# Mutating a minibinder against a CatB-related O-acetyltransferase

The target is a CatB-related O-acetyltransferase from Chitinophagaceae.

Target sequence: MINLIRNHFTFRRLKKQFKNKNLSWLSFYDSETKIPDRCRIQRFVILRKAVVGDYSYIGYNTNIYHAEIGKFCSISKDISIGLPSHPSKFISTSPIFVNRINGTGYTWTGEDVFVSIPKKVRIENDVWIGMKSTIMGGVTIGNGAIIAAHSVVTRDVPAYAVVAGVPARIIKYRFSEAIIDALQQSQWWKLPDEYLKDKVGLFQQELTDDNIGSIVENLNIK

Starting binder: MFTDEQLDFLEQAFEERMIEVLEKHPGEEKEDEIISIQNRAKIALRRGDRSAFDSAFEDLEKLL

Predicted starting complex, target first:
Amino acid sequence: MINLIRNHFTFRRLKKQFKNKNLSWLSFYDSETKIPDRCRIQRFVILRKAVVGDYSYIGYNTNIYHAEIGKFCSISKDISIGLPSHPSKFISTSPIFVNRINGTGYTWTGEDVFVSIPKKVRIENDVWIGMKSTIMGGVTIGNGAIIAAHSVVTRDVPAYAVVAGVPARIIKYRFSEAIIDALQQSQWWKLPDEYLKDKVGLFQQELTDDNIGSIVENLNIK
Amino acid sequence: MFTDEQLDFLEQAFEERMIEVLEKHPGEEKEDEIISIQNRAKIALRRGDRSAFDSAFEDLEKLL
């Protein structure tokens, strides 16, 4: 009980350690979670071993376990990222045989012999994850990808892909290969905040093969 | 269950009062009591239990 209290941020610790005013006190943050100054965490979110980038937000009731999240991500409500693992290739999937502390409430083993923590999920920059989606452990979601609502993502998602379904499959790409290549090369999410804010007008138009070259050139620092 | 608008209001109201309490009690002498009140409020908001929330809020105000 005391260790559980020490492994999360109380209201006092939250206000002392983070300058960020957009963190809900109704959410859970473990001691390994890193949250920057400029992101929003809505209420009833659970973050364990989570690193979040600037200008990302995480919607209501979303649970994240072992993830690195880039900048400018829109992570909606009721999402599960990184689910606990069970030993699917052992005789039994029950954790009673492999972990001292486990969901059955009984201890049969003298040591922990299976890692239930999901493999790190890597969510790159400018990713949009629709509500009620599930992202399995170990998945990488590339820059600019879109995960449609209610999807179950079991495989890596390429940059700028749009995926949907259970299990999720690529239904299209956001742009032509030329536009995707130009955006990836620009790495615009790494540009300074003040610069991007001054260039906000470039983000307020549809991209075409004809305009992408000029847009990317205007995004780059001289 | 509370609507999102009710939750926005109650979350903000509790936070504002908690800030005042923490300023009055800058040390950790009241920390266990404050944590208990915070947990009761969180549970009440999750369950949609207004009576339990009001009770926790009143106990928070008693620390002022």

All structures and effects on binding described here come from computation, not experiment.

## Mutant 1

What do M18R, G27I, E31P and R46A do to the starting binder?

Prediction: Together they are strongly deleterious. In the original, Met18 and Arg46 rest on target Phe11 and Phe44, Glu31 pairs with target Arg12, and loop residue Gly27 grazes it. The mutant cannot be placed reliably, and no single mutation can be blamed.

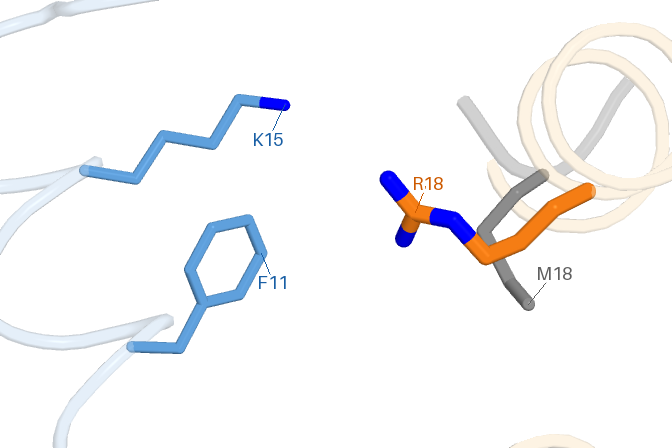
M18R near target Phe11 and Lys15, with the old side chain gray, the new one orange and target residues blue. In every panel, a dashed line is a polar contact in that particular model; some don't hold up in repeat predictions, and the text doesn't count them.

## Mutant 2

How does Q38D, in binder helix 2, fare?

Prediction: It underperforms in silico, and its pose is uncertain. Gln38 hydrogen-bonds to the backbone of target Phe11 and lies against Phe11 and Trp25. A charged aspartate is probably costly to bury among these rings.

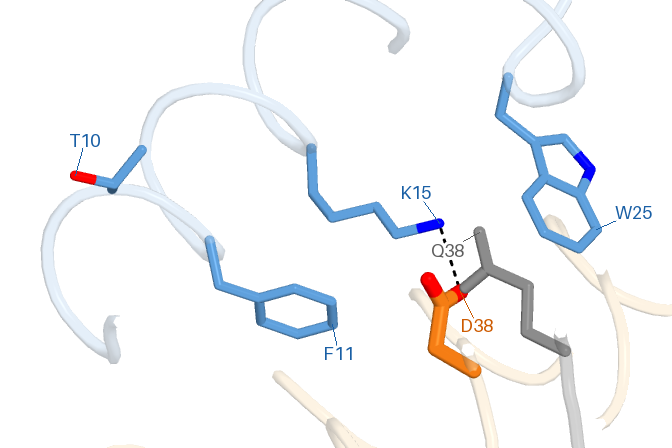
Q38D with target Thr10, Phe11, Lys15 and Trp25.

## Mutant 3

What follows from combining L7E, E11L, M18D and Q38F?

Prediction: The mutant is far inferior by the score, with no dependable pose. Binder Glu11 hydrogen-bonds to target Ser24 and the Trp25 backbone and forms a salt bridge with Arg43, none of which a leucine side chain can do. Acids also replace the binder's hydrophobic Leu7 and Met18, so several causes are plausible.

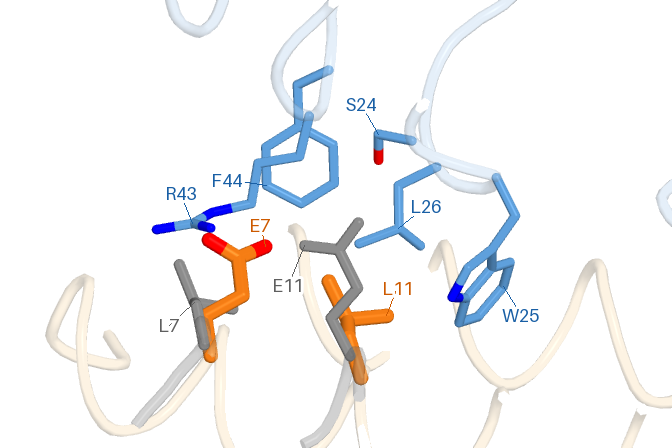
E11L and L7E, overlaid on the earlier pose, with target Ser24, Trp25, Leu26, Arg43 and Phe44.

## Mutant 4

How does the binder respond to L7Q, E11R, F14L and L22I?

Prediction: These are expected to hurt badly, and the binding mode is unresolved. Arginine at binder position 11 may repel target Arg43. The other mutations alter side chains that lie on target Phe44, Trp25 and Phe11.

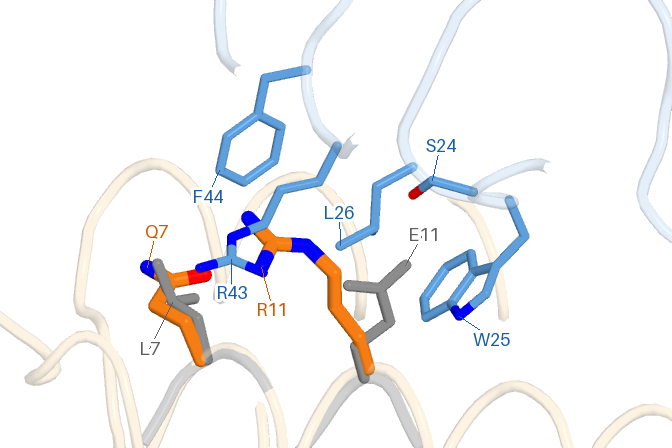
E11R and L7Q, overlaid on the earlier pose, with target Trp25, Leu26, Arg43 and Phe44.

## Mutant 5

What is the effect of E15N, in helix 1?

Prediction: It is neutral and is not kept. Glu15 forms a salt bridge with target Lys15, whereas Asn15 hydrogen-bonds to the target's Phe18 backbone. Both touch target Trp25. New hydrogen bonds to target Asn7 and His8 elsewhere may help offset the lost bridge.

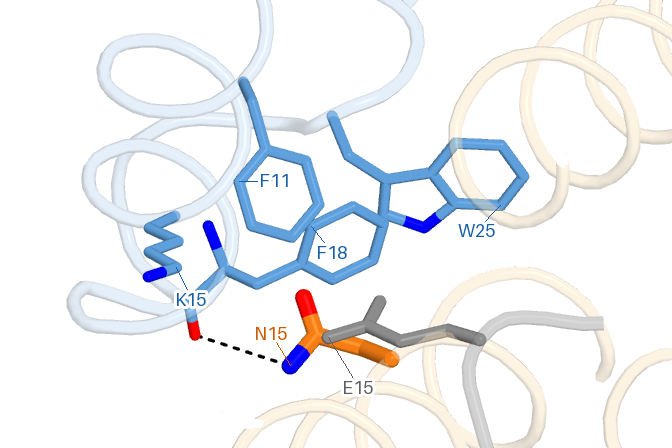
E15N with target Phe11, Lys15, Phe18 and Trp25.

## Mutant 6

How does E31A, in helix 2, compare with the start?

Prediction: It outperforms the start in silico and becomes the best design so far. Glu31's salt bridge to target Arg12 gives way to Ala31 packing against target Phe11, and helix 1 gains contacts with target Lys21 and Tyr60. A small nonpolar group may let the helix settle against the ring.

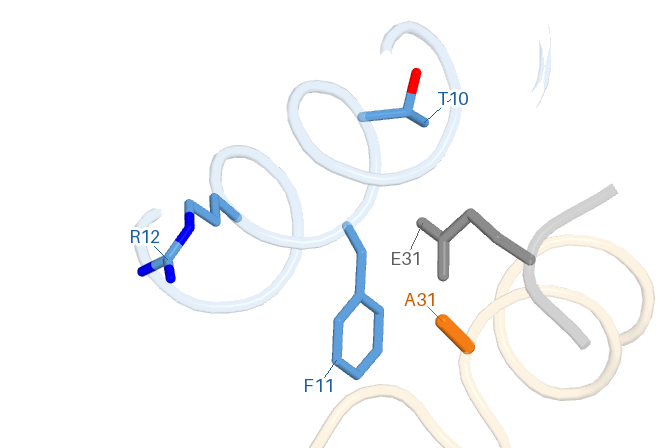
E31A with target Thr10, Phe11 and Arg12.

## Mutant 7

With E31A in place, what do L7W, F14V, M18W and E28A do?

Prediction: They are expected to hurt severely, and no trustworthy pose emerges. Binder Leu7, Phe14 and Met18 meet target Phe44, Trp25 and now Phe18, while Glu28 hydrogen-bonds to target His8. The replacements are all nonpolar, so altered shape or the lost hydrogen bond may be responsible.

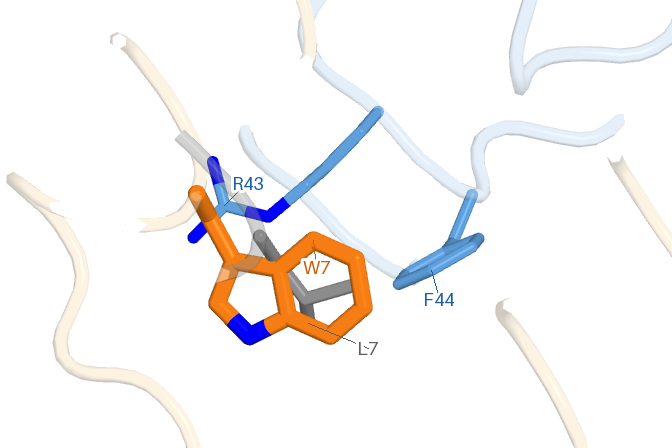
L7W with target Arg43 and Phe44.

## Mutant 8

What does L7E do alone?

Prediction: It is inferior to the best design so far by the score. Leu7 lies against target Arg43 and Phe44. Glu7 gains a salt bridge with the arginine but leaves the ring, and helix 2 loses contacts with target Trp25. Nonpolar packing appears to be worth more here than a charge pair.

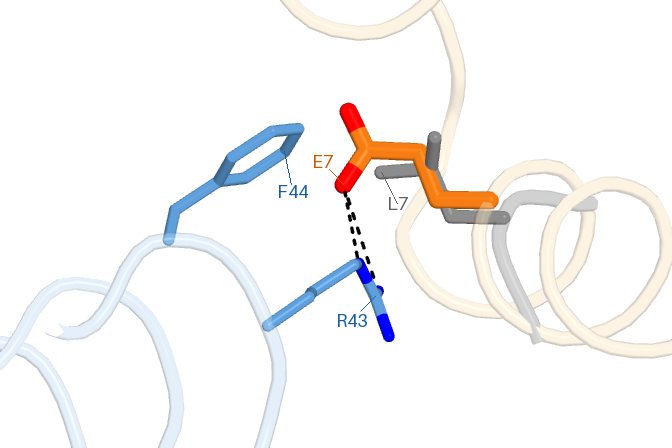
L7E with target Arg43 and Phe44.

## Mutant 9

How do D4G, D8R, D32N and I35V fare together?

Prediction: The set is highly deleterious, leaving the pose in doubt. Binder Asp4 and Asp8 both pair with target Arg43, which Arg8 might repel. Helix 2 also changes where Asp32 hydrogen-bonds to target Asn7 and Ile35 covers target Thr10 and Phe11.

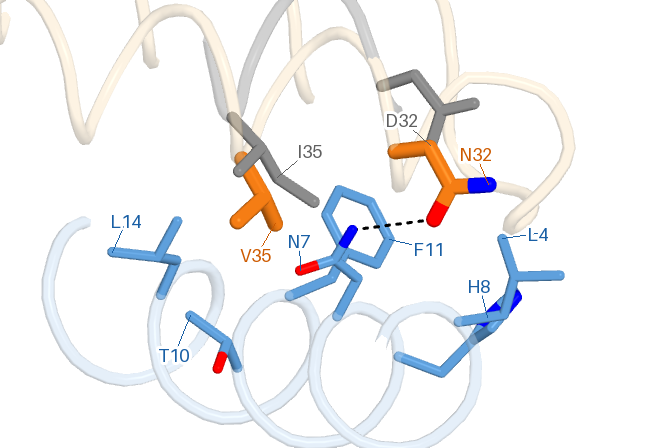
I35V and D32N with target Asn7, His8, Thr10 and Phe11.

## Mutant 10

What comes of E11Q, I19M, Q38M and L45D?

Prediction: The mutant underperforms heavily in silico and has no reliable placement. Binder Gln11 lacks the charge that pairs with target Arg43, and Asp45 puts an acid where leucine meets target Trp25 and Leu26. Either could be costly, though neither is tested alone.

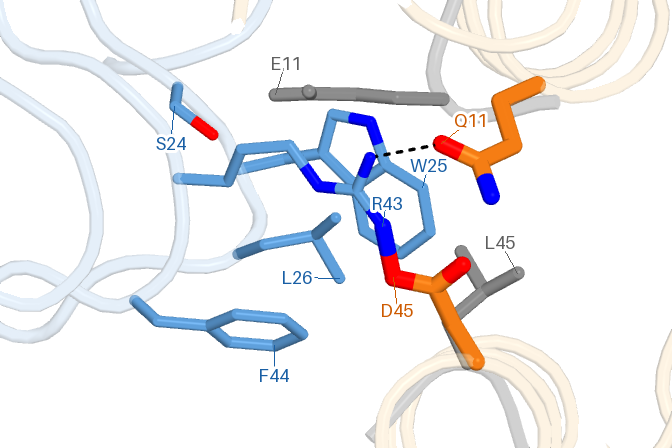
E11Q and L45D with target Ser24, Trp25, Leu26, Arg43 and Phe44.

## Mutant 11

What happens with Q38A?

Prediction: It is beneficial and joins E31A in the best design so far. Gln38 by now sits against target Leu14, Phe18 and Trp25, whereas Ala38 only brushes Leu14 and Trp25. Binder Phe14 gains contact with target Phe18, although some other contacts lapse. Taken with Q38D, this suggests the patch prefers a small nonpolar neighbor.

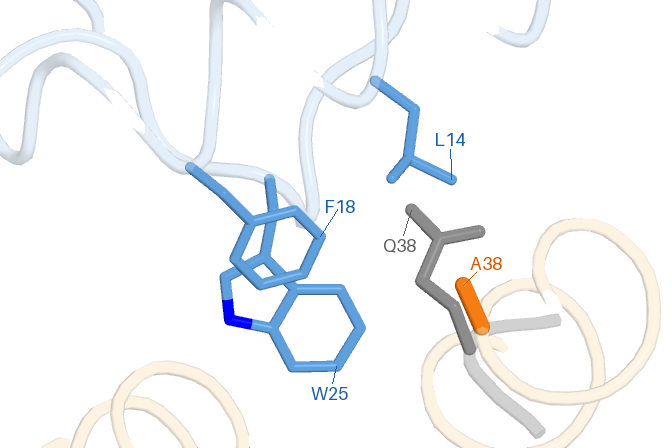
Q38A with target Leu14, Phe18 and Trp25.

## Mutant 12

What does I19N, in helix 1, do?

Prediction: It is expected neither to help nor to hurt, and is set aside. Ile19 hardly reaches target Phe18, while Asn19 lies against it and hydrogen-bonds to its backbone. The added contacts do not explain the unchanged outcome.

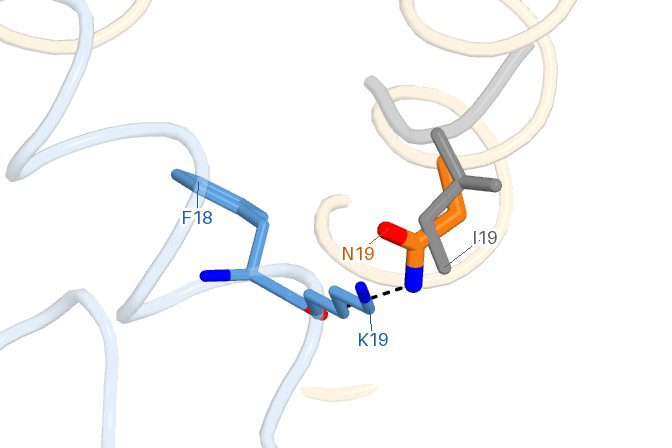
I19N with target Phe18 and Lys19.

## Mutant 13

How do M18L, L22M, E28K and I35L perform?

Prediction: By the score, this mutant is much inferior. Binder positions 18, 22 and 35 keep their target partners, but Lys28 lacks Glu28's hydrogen bond to target His8. Elsewhere, binder Phe14 leaves target Phe18, and binder Ala41 and Leu45 leave target Trp25. Even modest swaps may combine to unseat the helices.

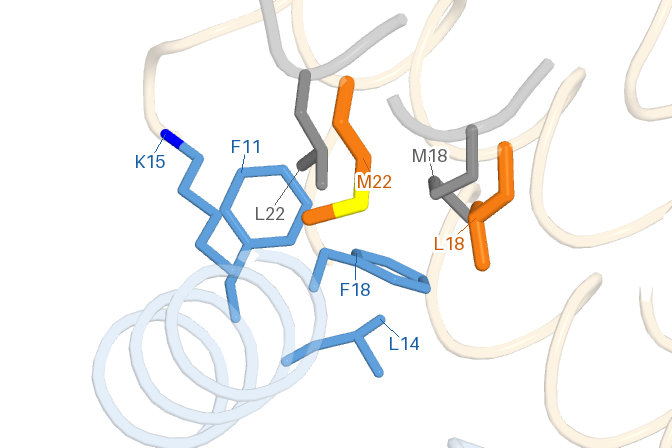
L22M and M18L with target Phe11, Leu14, Lys15 and Phe18.

## Mutant 14

What is the result of E15S, I19N, K42A and R46K?

Prediction: The combination is superior by the score, and all four enter the best design so far. Binder Ser15 stays on target Phe18, Asn19 bonds to that residue's backbone, and Lys46 stays on target Phe44. Ala42 meets target Trp25, whereas Lys42 touched Leu26. Binder Leu22 and Ile34 gain target Leu14, and Ile35 gains target Phe9. Shorter side chains may allow a closer fit, but no one mutation can be credited, and I19N alone is neutral.

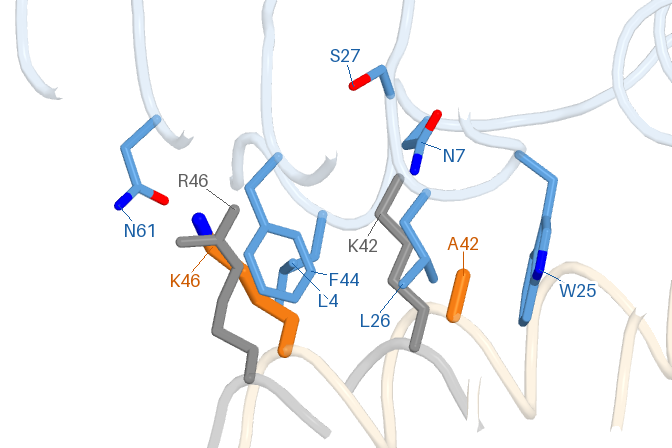
K42A and R46K with target Trp25, Leu26 and Phe44.

## Mutant 15

What does S51E, in helix 3, do?

Prediction: It performs on par in silico and is not adopted. Neither serine nor glutamate makes lasting contact with the target, which probably explains the indifference.

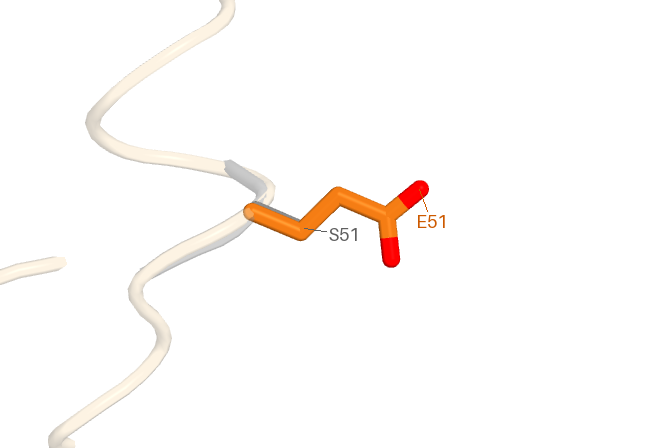
S51E, with no target residue near enough to draw.

## Mutant 16

How does D4I, early in helix 1, fare?

Prediction: The effect is neutral, so binder Asp4 stays. Its salt bridge and backbone hydrogen bond with target Arg43 disappear, and Ile4 only skims that residue. Binder Asp8 and Glu11 may be partners enough for the arginine.

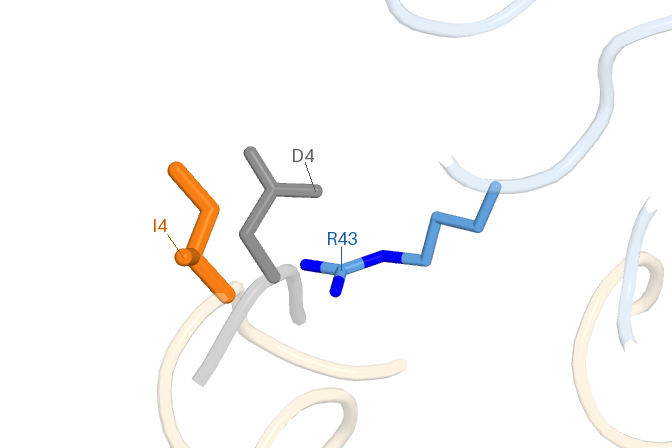
D4I with target Arg43.

## Mutant 17

What do L7Y, D8E, L22F and I35F do together?

Prediction: They are expected to hurt greatly. The new aromatic rings still touch the target, but binder positions 8 and 11 lose their salt bridges to target Arg43, and Asp4 loses its backbone hydrogen bond there. The added bulk may push helix 1 out of position.

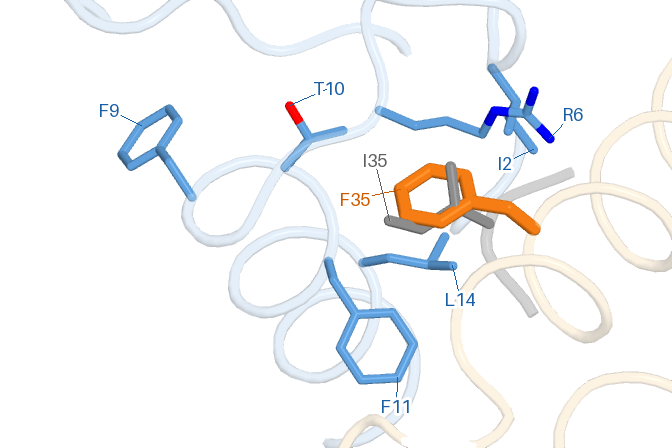
I35F with target Phe9, Thr10, Phe11 and Leu14.

## Mutant 18

What is the effect of L7A?

Prediction: It is strongly deleterious. Unlike Leu7, Ala7 touches target Arg43 without reaching Phe44, and helix 2 loses contacts with target Phe9 and Thr10. L7E also gives up Phe44, suggesting that covering this ring helps seat the whole binder.

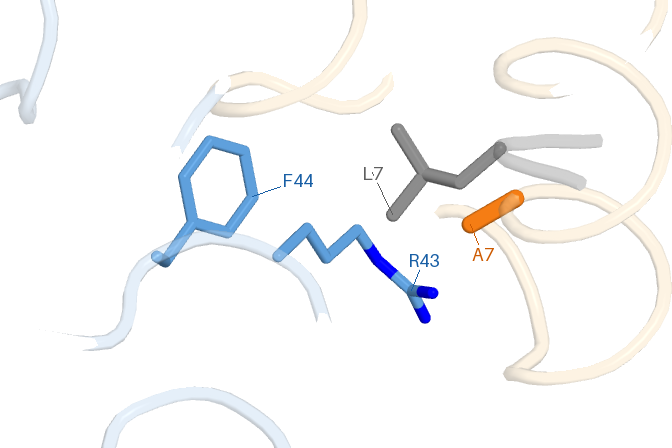
L7A with target Arg43 and Phe44.

## What the predictions favor

Mutant 14 is the overall best, carrying E15S, I19N, E31A, Q38A, K42A and R46K. It is far superior to the start by the score, and its interface is modelled with confidence.

Final binder: MFTDEQLDFLEQAFSERMNEVLEKHPGEEKADEIISIANRAAIALKRGDRSAFDSAFEDLEKLL

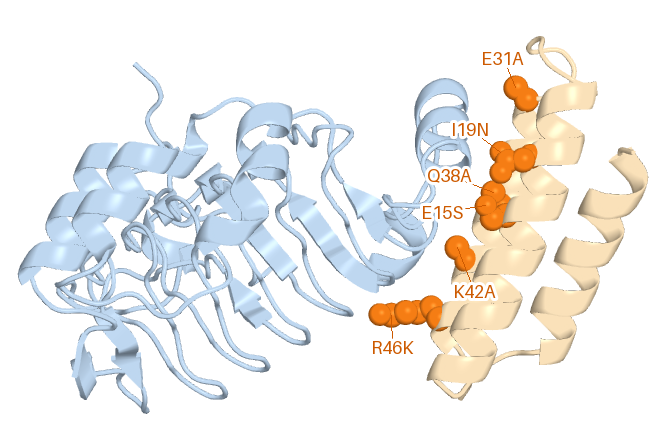
The final complex, with the target pale blue, the binder pale orange and side chains that differ from the start as orange spheres.

The predictions favor a largely hydrophobic face with an acidic patch. Binder position 7 does best as leucine, spanning target Arg43 and Phe44. Binder Phe14, Met18, Leu22, Ile35 and Leu45 cover the target's Phe9, Phe11, Leu14, Phe18, Trp25 and Leu26, while binder Glu11 and Asp8 pair with target Arg43. Changes at these latter seven positions all underperform, but only in combinations, so their individual importance is inferred.

Small nonpolar side chains are favored at binder positions 31 and 38, and alanine at 42 belongs to a beneficial set. Positions 4, 15, 19 and 51 tolerate the single swaps tried. The predictions argue against an acid at 7 or 38 and against shrinking Leu7, and, more tentatively, against removing the acids at 8 and 11 or crowding the interface with larger rings.